Interviewer: The target is the CDGSH iron-sulfur domain-containing protein from a Chloroflexota bacterium.

Target sequence: MAEITINANGPILISTEGLSLKANDGSTIPNPKGSMAALCRCGQSDMKPFCDGSHKACGFEHNPSTA

Starting minibinder: SLRRRIARAKRRVIRLARRIIREIERAIREAKRSGKASPETIRRLKRILRVGKAALEYVRDAESLEFVDFVRQKLIAILAKARAIVQ

Here is the predicted structure of the unmutated complex.
């Protein structure tokens, strides 16, 4: 079972073990470390789809906690 | 060997990233010194500098030729953006 973490005020963290990142045209997007990826949620990264820290600079706020 | 090929590719892209970072840093200093660059121009250059620094960290951790090349392509694109801004 794959697990995806949504960081508060930050990126999506996904284990890419056994998964392939694909663009909408079917092309493969290479993984940064082979097993983990941090994906942009703030829309401001210039390394899309990967997080480049822009969420901190732009003050992105979203707490996904349901507690 | 594949490991040696990855190491060589990483060294090349790390050098490229550092050169781009230095070029952008110089552009920011000159824009500030001239007094003619808009605050928006300086903000755009600073954003590109942040991307260059993030790219350097990504390539340091890279474990595949494909991801090294992905970072290289991003670096070439941000250099082109920076040069267009300073024209």
């Amino acid at each position: 079972m794959a697990e995806i973490t949504i960081n508060a005020n930050g990126p999506i963290l996904i284990s890419t073990e056994g998964l392939s990142l694909k663009a909408n045209d079917g092309s493969t997007i290479p993984n940064p470390k082979g097993s983990m990826a941090a994906l942009c949620r703030c829309g401001q990264s210039d390394m899309k789809p990967f997080c480049d820290g822009s969420h901190k600079a732009c003050g992105f706020e979203h707490n996904p906690s349901t507690a | 060997s594949l490991r040696r090929r990855i190491a060589r590719a990483k060294r090349r892209v790390i050098r490229l990233a550092r050169r781009i970072i230095r070029e952008i840093e110089r552009a920011i200093r000159e824009a500030k010194r001239s007094g003619k660059a808009s605050p928006e121009t300086i903000r755009r250059l600073k954003r590109i500098l942040r991307v260059g620094k993030a790219a350097l960290e990504y390539v340091r951790d890279a474990e595949s030729l494909e991801f090294v090349d992905f970072v290289r392509q991003k670096l070439i694109a941000i250099l082109a953006k920076a040069r267009a801004i300073v024209q």

All structures and binding outcomes here are computed, and none is measured.

The first mutation is A55->Q, at a helix 2 alanine that only grazes target M47. What happens?

Designer: Predicted affinity decreases sharply, and no reliable binding pose emerges. A polar amide may be a poor neighbor for that nonpolar methionine.

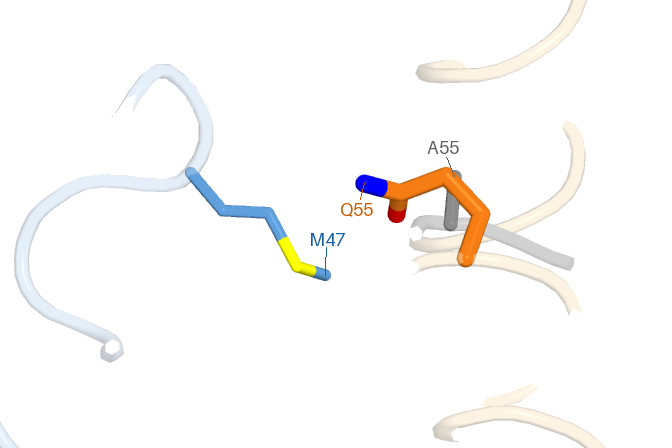
A55->Q beside target M47, with the old side chain gray, the new one orange and target residues blue. Here and below, any dashes link polar atoms that lie close in one sampled model; the text follows the consensus of the predictions, so the two can differ.

Interviewer: Binder Y58, also on helix 2, rests against target P32, M47, F50 and C51 and hydrogen-bonds to the C51 backbone. What about Y58->W?

Designer: That is a large predicted loss, with no convincing placement of the binder. Tryptophan is aromatic too, but probably cannot reproduce tyrosine's fit and hydrogen bond.

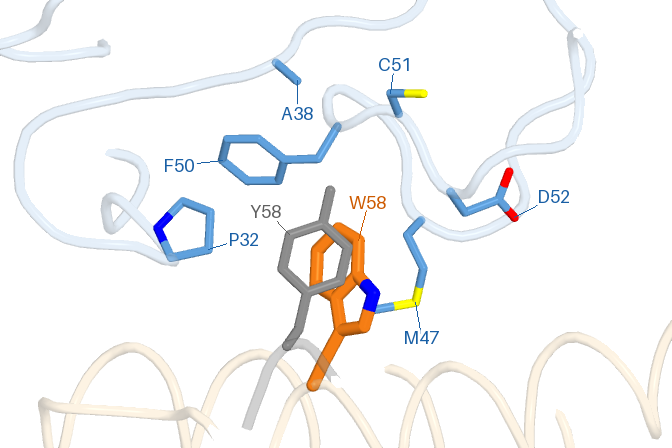
Y58->W among target P32, M47, F50 and C51.

Interviewer: And Y58->K, replacing the same ring?

Designer: It is computed to be unfavorable, and the pose is uncertain. Lysine can donate hydrogen bonds but lacks the flat face this site seems to need.

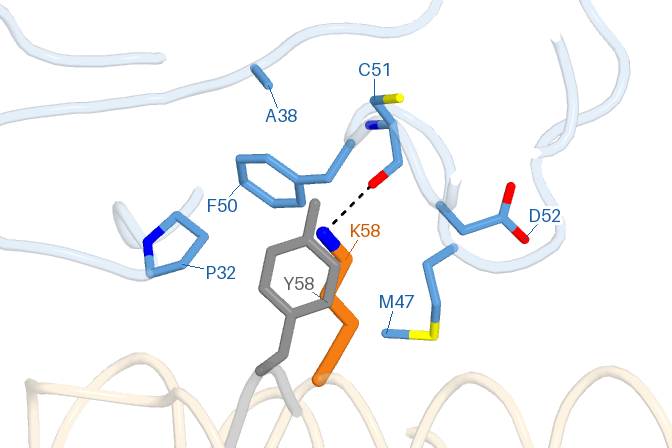
Y58->K among target P32, M47, F50 and C51.

Interviewer: On helix 3, binder F67 lies against target P30, N31, P32 and F50. How does F67->E fare?

Designer: Predicted affinity falls steeply, leaving no dependable model of the complex. Putting a charge against prolines and a phenylalanine is likely costly.

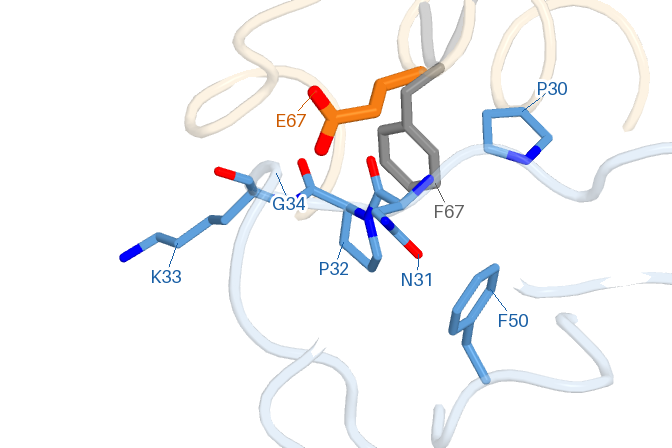
F67->E, overlaid on the template's pose, near target P30, N31, P32 and F50.

Interviewer: Back at the tyrosine that bonds to target C51, what does Y58->R do?

Designer: It brings a large predicted loss, again without a trustworthy pose. Arginine's flat but charged tip is apparently no substitute for the phenol ring.

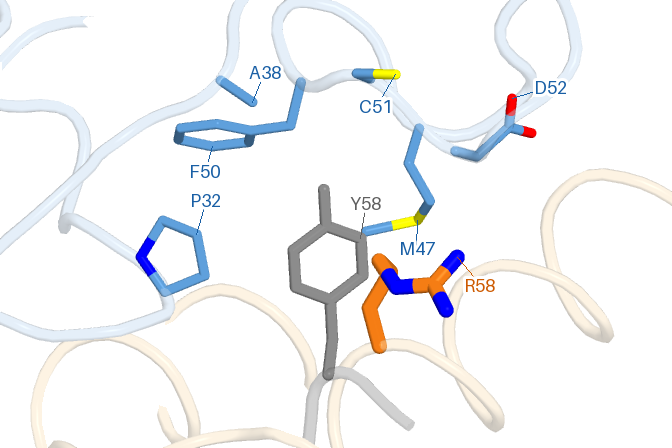
Y58->R among target P32, M47, F50 and C51.

Interviewer: Binder I48, on helix 2, has no consistent target contact. What about I48->K?

Designer: Predicted affinity increases, and this variant becomes the template for further mutations. The lysine forms a salt bridge with target D46, while binder R47 gives up its own. Position 48 may be better placed to meet that charge.

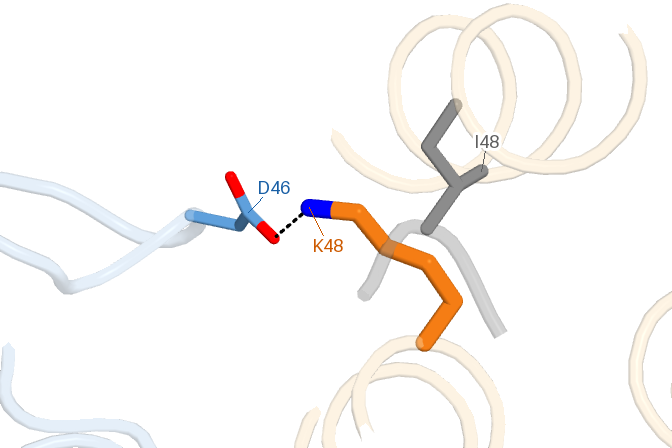
I48->K beside target D46.

Interviewer: Next is A55->M, at the alanine that brushes target M47.

Designer: This is a predicted gain, so it joins K48 in the template. The methionine packs against target D46 and M47, and binder F70 now reaches M47 too. Since the similarly sized glutamine fares badly, nonpolar character probably matters as well as reach.

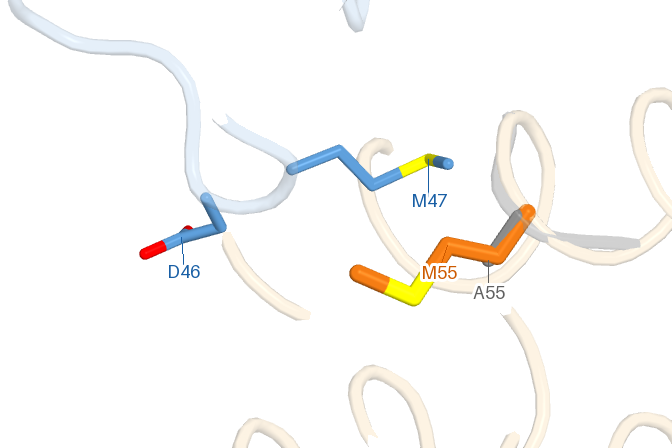
A55->M beside target D46 and M47.

Interviewer: What if K48->N replaces the lysine paired with target D46?

Designer: Predicted affinity decreases. Asparagine, shorter and neutral, makes no lasting contact, which supports the salt bridge as the source of lysine's advantage.

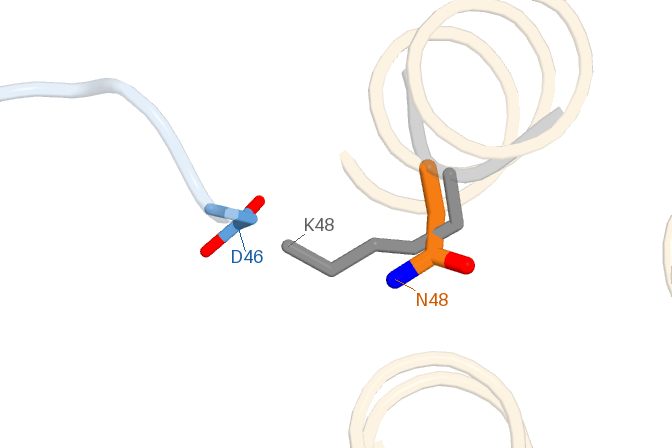
K48->N beside target D46.

Interviewer: Binder I78 touches target D46 from helix 3. How does I78->L compare?

Designer: The prediction is essentially unchanged, and the template keeps isoleucine. Leucine only skims D46, so close packing here may contribute little.

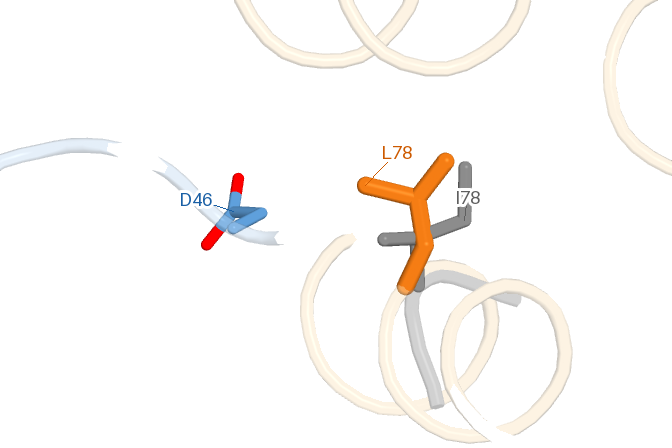
I78->L beside target D46.

Interviewer: What about F67->L, at the ring spanning target P30, N31, P32 and F50?

Designer: It is computed to be strongly unfavorable. Leucine keeps the prolines but misses N31 and F50, and binder Y58 loses its hydrogen bond to target C51. New contacts, including a bond from binder K74 to the target K48 backbone, apparently cannot compensate. Hydrophobicity alone seems insufficient here.

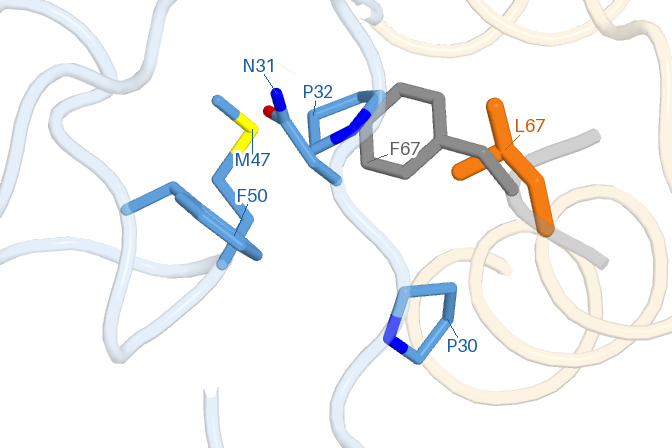
F67->L near target P30, N31, P32 and F50.

Interviewer: In the binder's loop, E63 leans on target K33 and hydrogen-bonds to the backbone of target G34. What follows from E63->W?

Designer: Predicted affinity drops substantially. Tryptophan still touches K33, but the backbone bond disappears and binder F70 leaves target P30. The bulky ring may disturb how the loop sits.

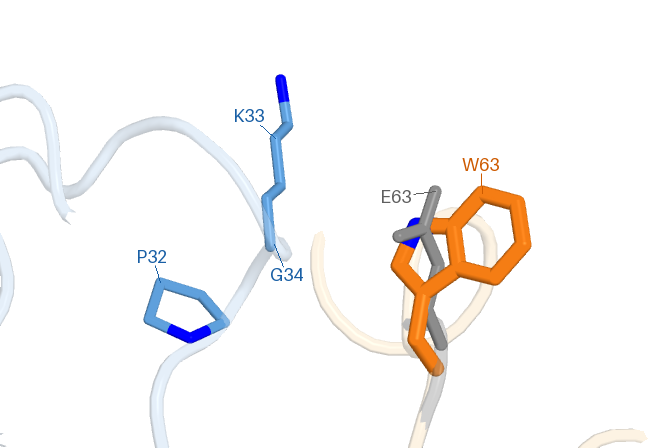
E63->W near target P32, K33 and G34.

Interviewer: Binder V51, on helix 2, now sits against target D46 and D52. And V51->S?

Designer: That is computed to be favorable, and serine enters the template. It hydrogen-bonds to both aspartates, which likely suits them better than valine's nonpolar branches. Packing also appears between binder R47 and target C58, binder K48 and target D46, and binder R50 and target G53.

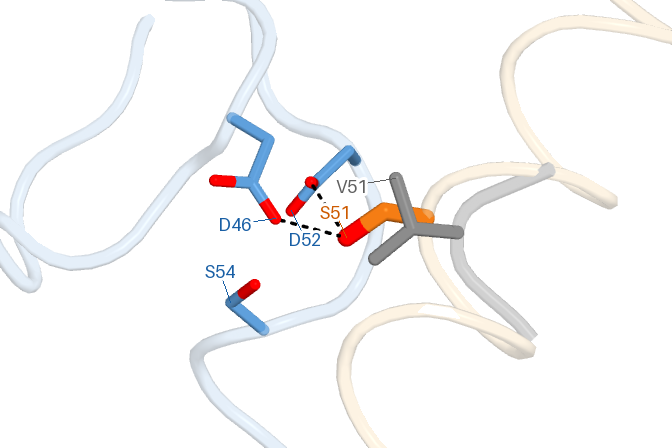
V51->S near target D46, D52 and S54.

Interviewer: How does this template respond to F67->A, at the ring covering target P30 through P32 and F50?

Designer: With a large predicted loss. Alanine reaches only P32. Binder A62 gains a backbone hydrogen bond to that proline, but this presumably cannot replace the ring's broad packing.

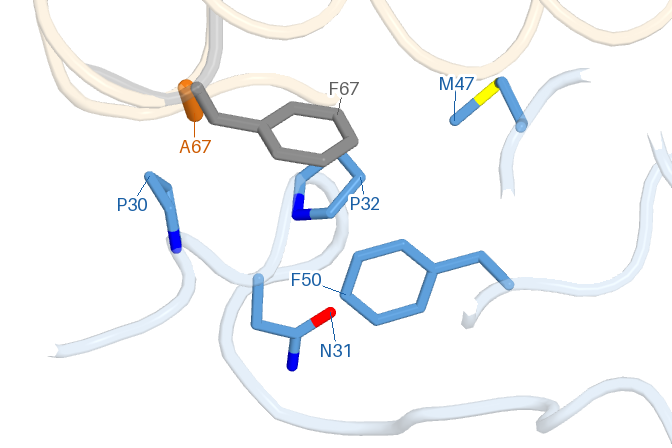
F67->A near target P30, N31, P32 and F50.

Interviewer: Binder D61, at the end of helix 2, lightly touches target P32 and K33. What about D61->W?

Designer: Predicted affinity decreases. Tryptophan settles against K33, but binder R50 loses contact with target G53 and A57. Bulk at this end of the helix may unsettle packing farther along it.

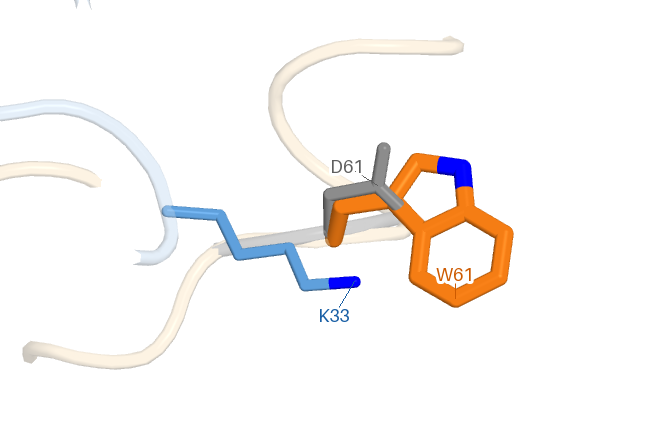
D61->W beside target K33.

Interviewer: What does F67->E do in the current template, where the ring still meets the target's P30 to P32 stretch and F50?

Designer: The predicted loss is again large. Glutamate touches P30 and forms a salt bridge with target K33, but the binder shifts. Its R47 and R50 lose packing, and its K81 approaches the like-charged target K48. An added salt bridge seems a poor trade for the ring.

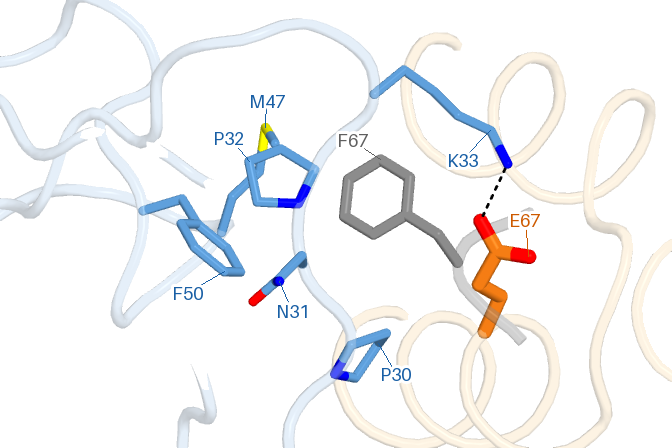
F67->E near target P30, P32, K33 and F50.

Interviewer: Binder S51 hydrogen-bonds to target D46 and D52. How about S51->Y?

Designer: It is computed to be highly unfavorable, and the binder cannot be placed with confidence. Tyrosine keeps a hydroxyl, but its ring probably overfills a space that accommodates serine or valine.

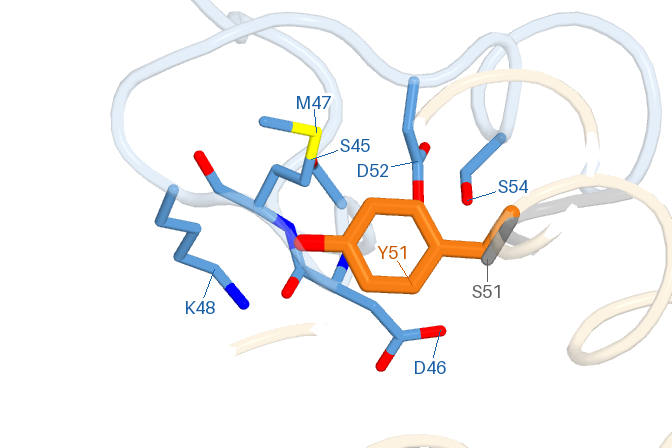
S51->Y, overlaid on the template's pose, near target D46, M47 and D52.

Interviewer: A62->Y changes a binder loop residue that just reaches target P32. What is the result?

Designer: Predicted affinity decreases greatly. Tyrosine packs against P32, but binder F67 loses target N31, binder F70 loses target P30, and binder R50 loses target A57. Making room for it may displace more valuable contacts.

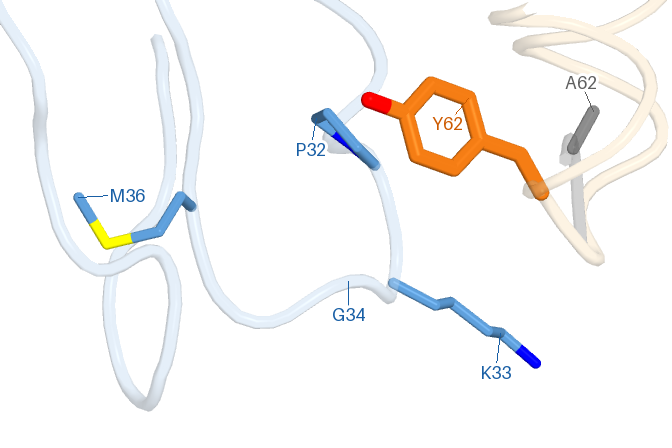
A62->Y near target P32, K33, G34 and M36.

Interviewer: And F67->L with S51 in place, again changing the ring on target P30, N31, P32 and F50?

Designer: It is a predicted loss. Leucine once more holds only the prolines, suggesting that reaching N31 and F50 takes the larger ring.

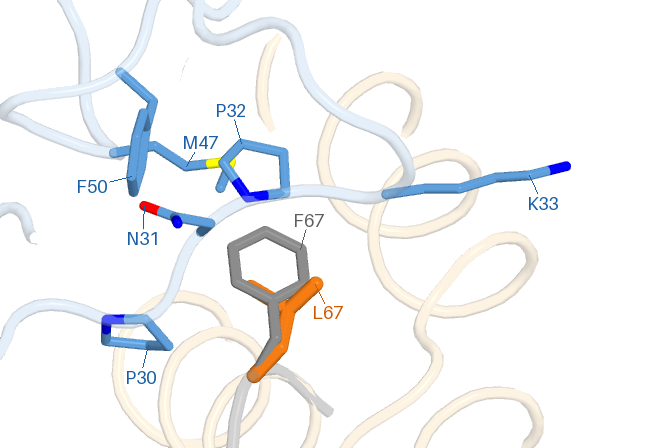
F67->L near target P30, N31, P32 and F50.

Interviewer: What does D61->E do to that aspartate's faint contact with target P32 and K33?

Designer: Predicted affinity stays about level, so the template retains aspartate. Glutamate packs against K33 and forms a salt bridge with it, and binder E63 bonds to the target G34 backbone, while binder R47 loses target C58. These contacts do not clearly explain the lack of change.

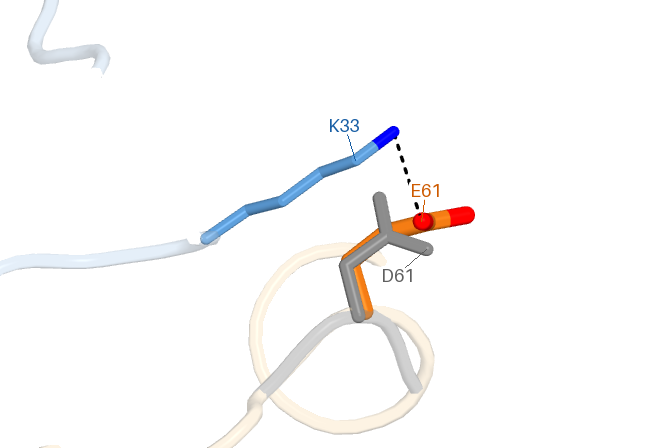
D61->E beside target K33.

Interviewer: Which design is best overall?

Designer: The one carrying I48->K/V51->S/A55->M, which shows a large predicted gain over the start and a confidently modelled interface.

Its sequence is: SLRRRIARAKRRVIRLARRIIREIERAIREAKRSGKASPETIRRLKRKLRSGKAMLEYVRDAESLEFVDFVRQKLIAILAKARAIVQ

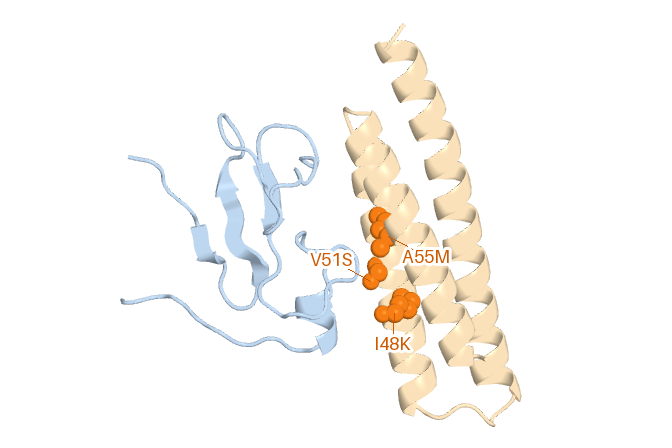
The final complex, with the target pale blue, the binder pale orange and side chains that differ from the start as orange spheres.

Interviewer: So what does this target want from a binder?

Designer: The predictions favor an aromatic and nonpolar center over target P30, P32, M47 and F50. Binder Y58 supplies a ring and a hydrogen bond to the target C51 backbone, while F67 spans the prolines and F50. Every replacement tried at either position lowers predicted affinity. Methionine at binder position 55 extends this patch. Binder F70 and K74 also contact it, though no variant tests them.

Around target D46 and D52, the predictions favor polar partners: a long, positive side chain at binder position 48 and a small hydrogen-bond donor at 51. Conservative changes at binder positions 61 and 78 make little difference.

They argue against large aromatic side chains at binder positions 51, 61, 62 and 63, glutamine at 55, and smaller or charged replacements for the rings at 58 and 67. A new contact appears worthwhile only when the central packing survives.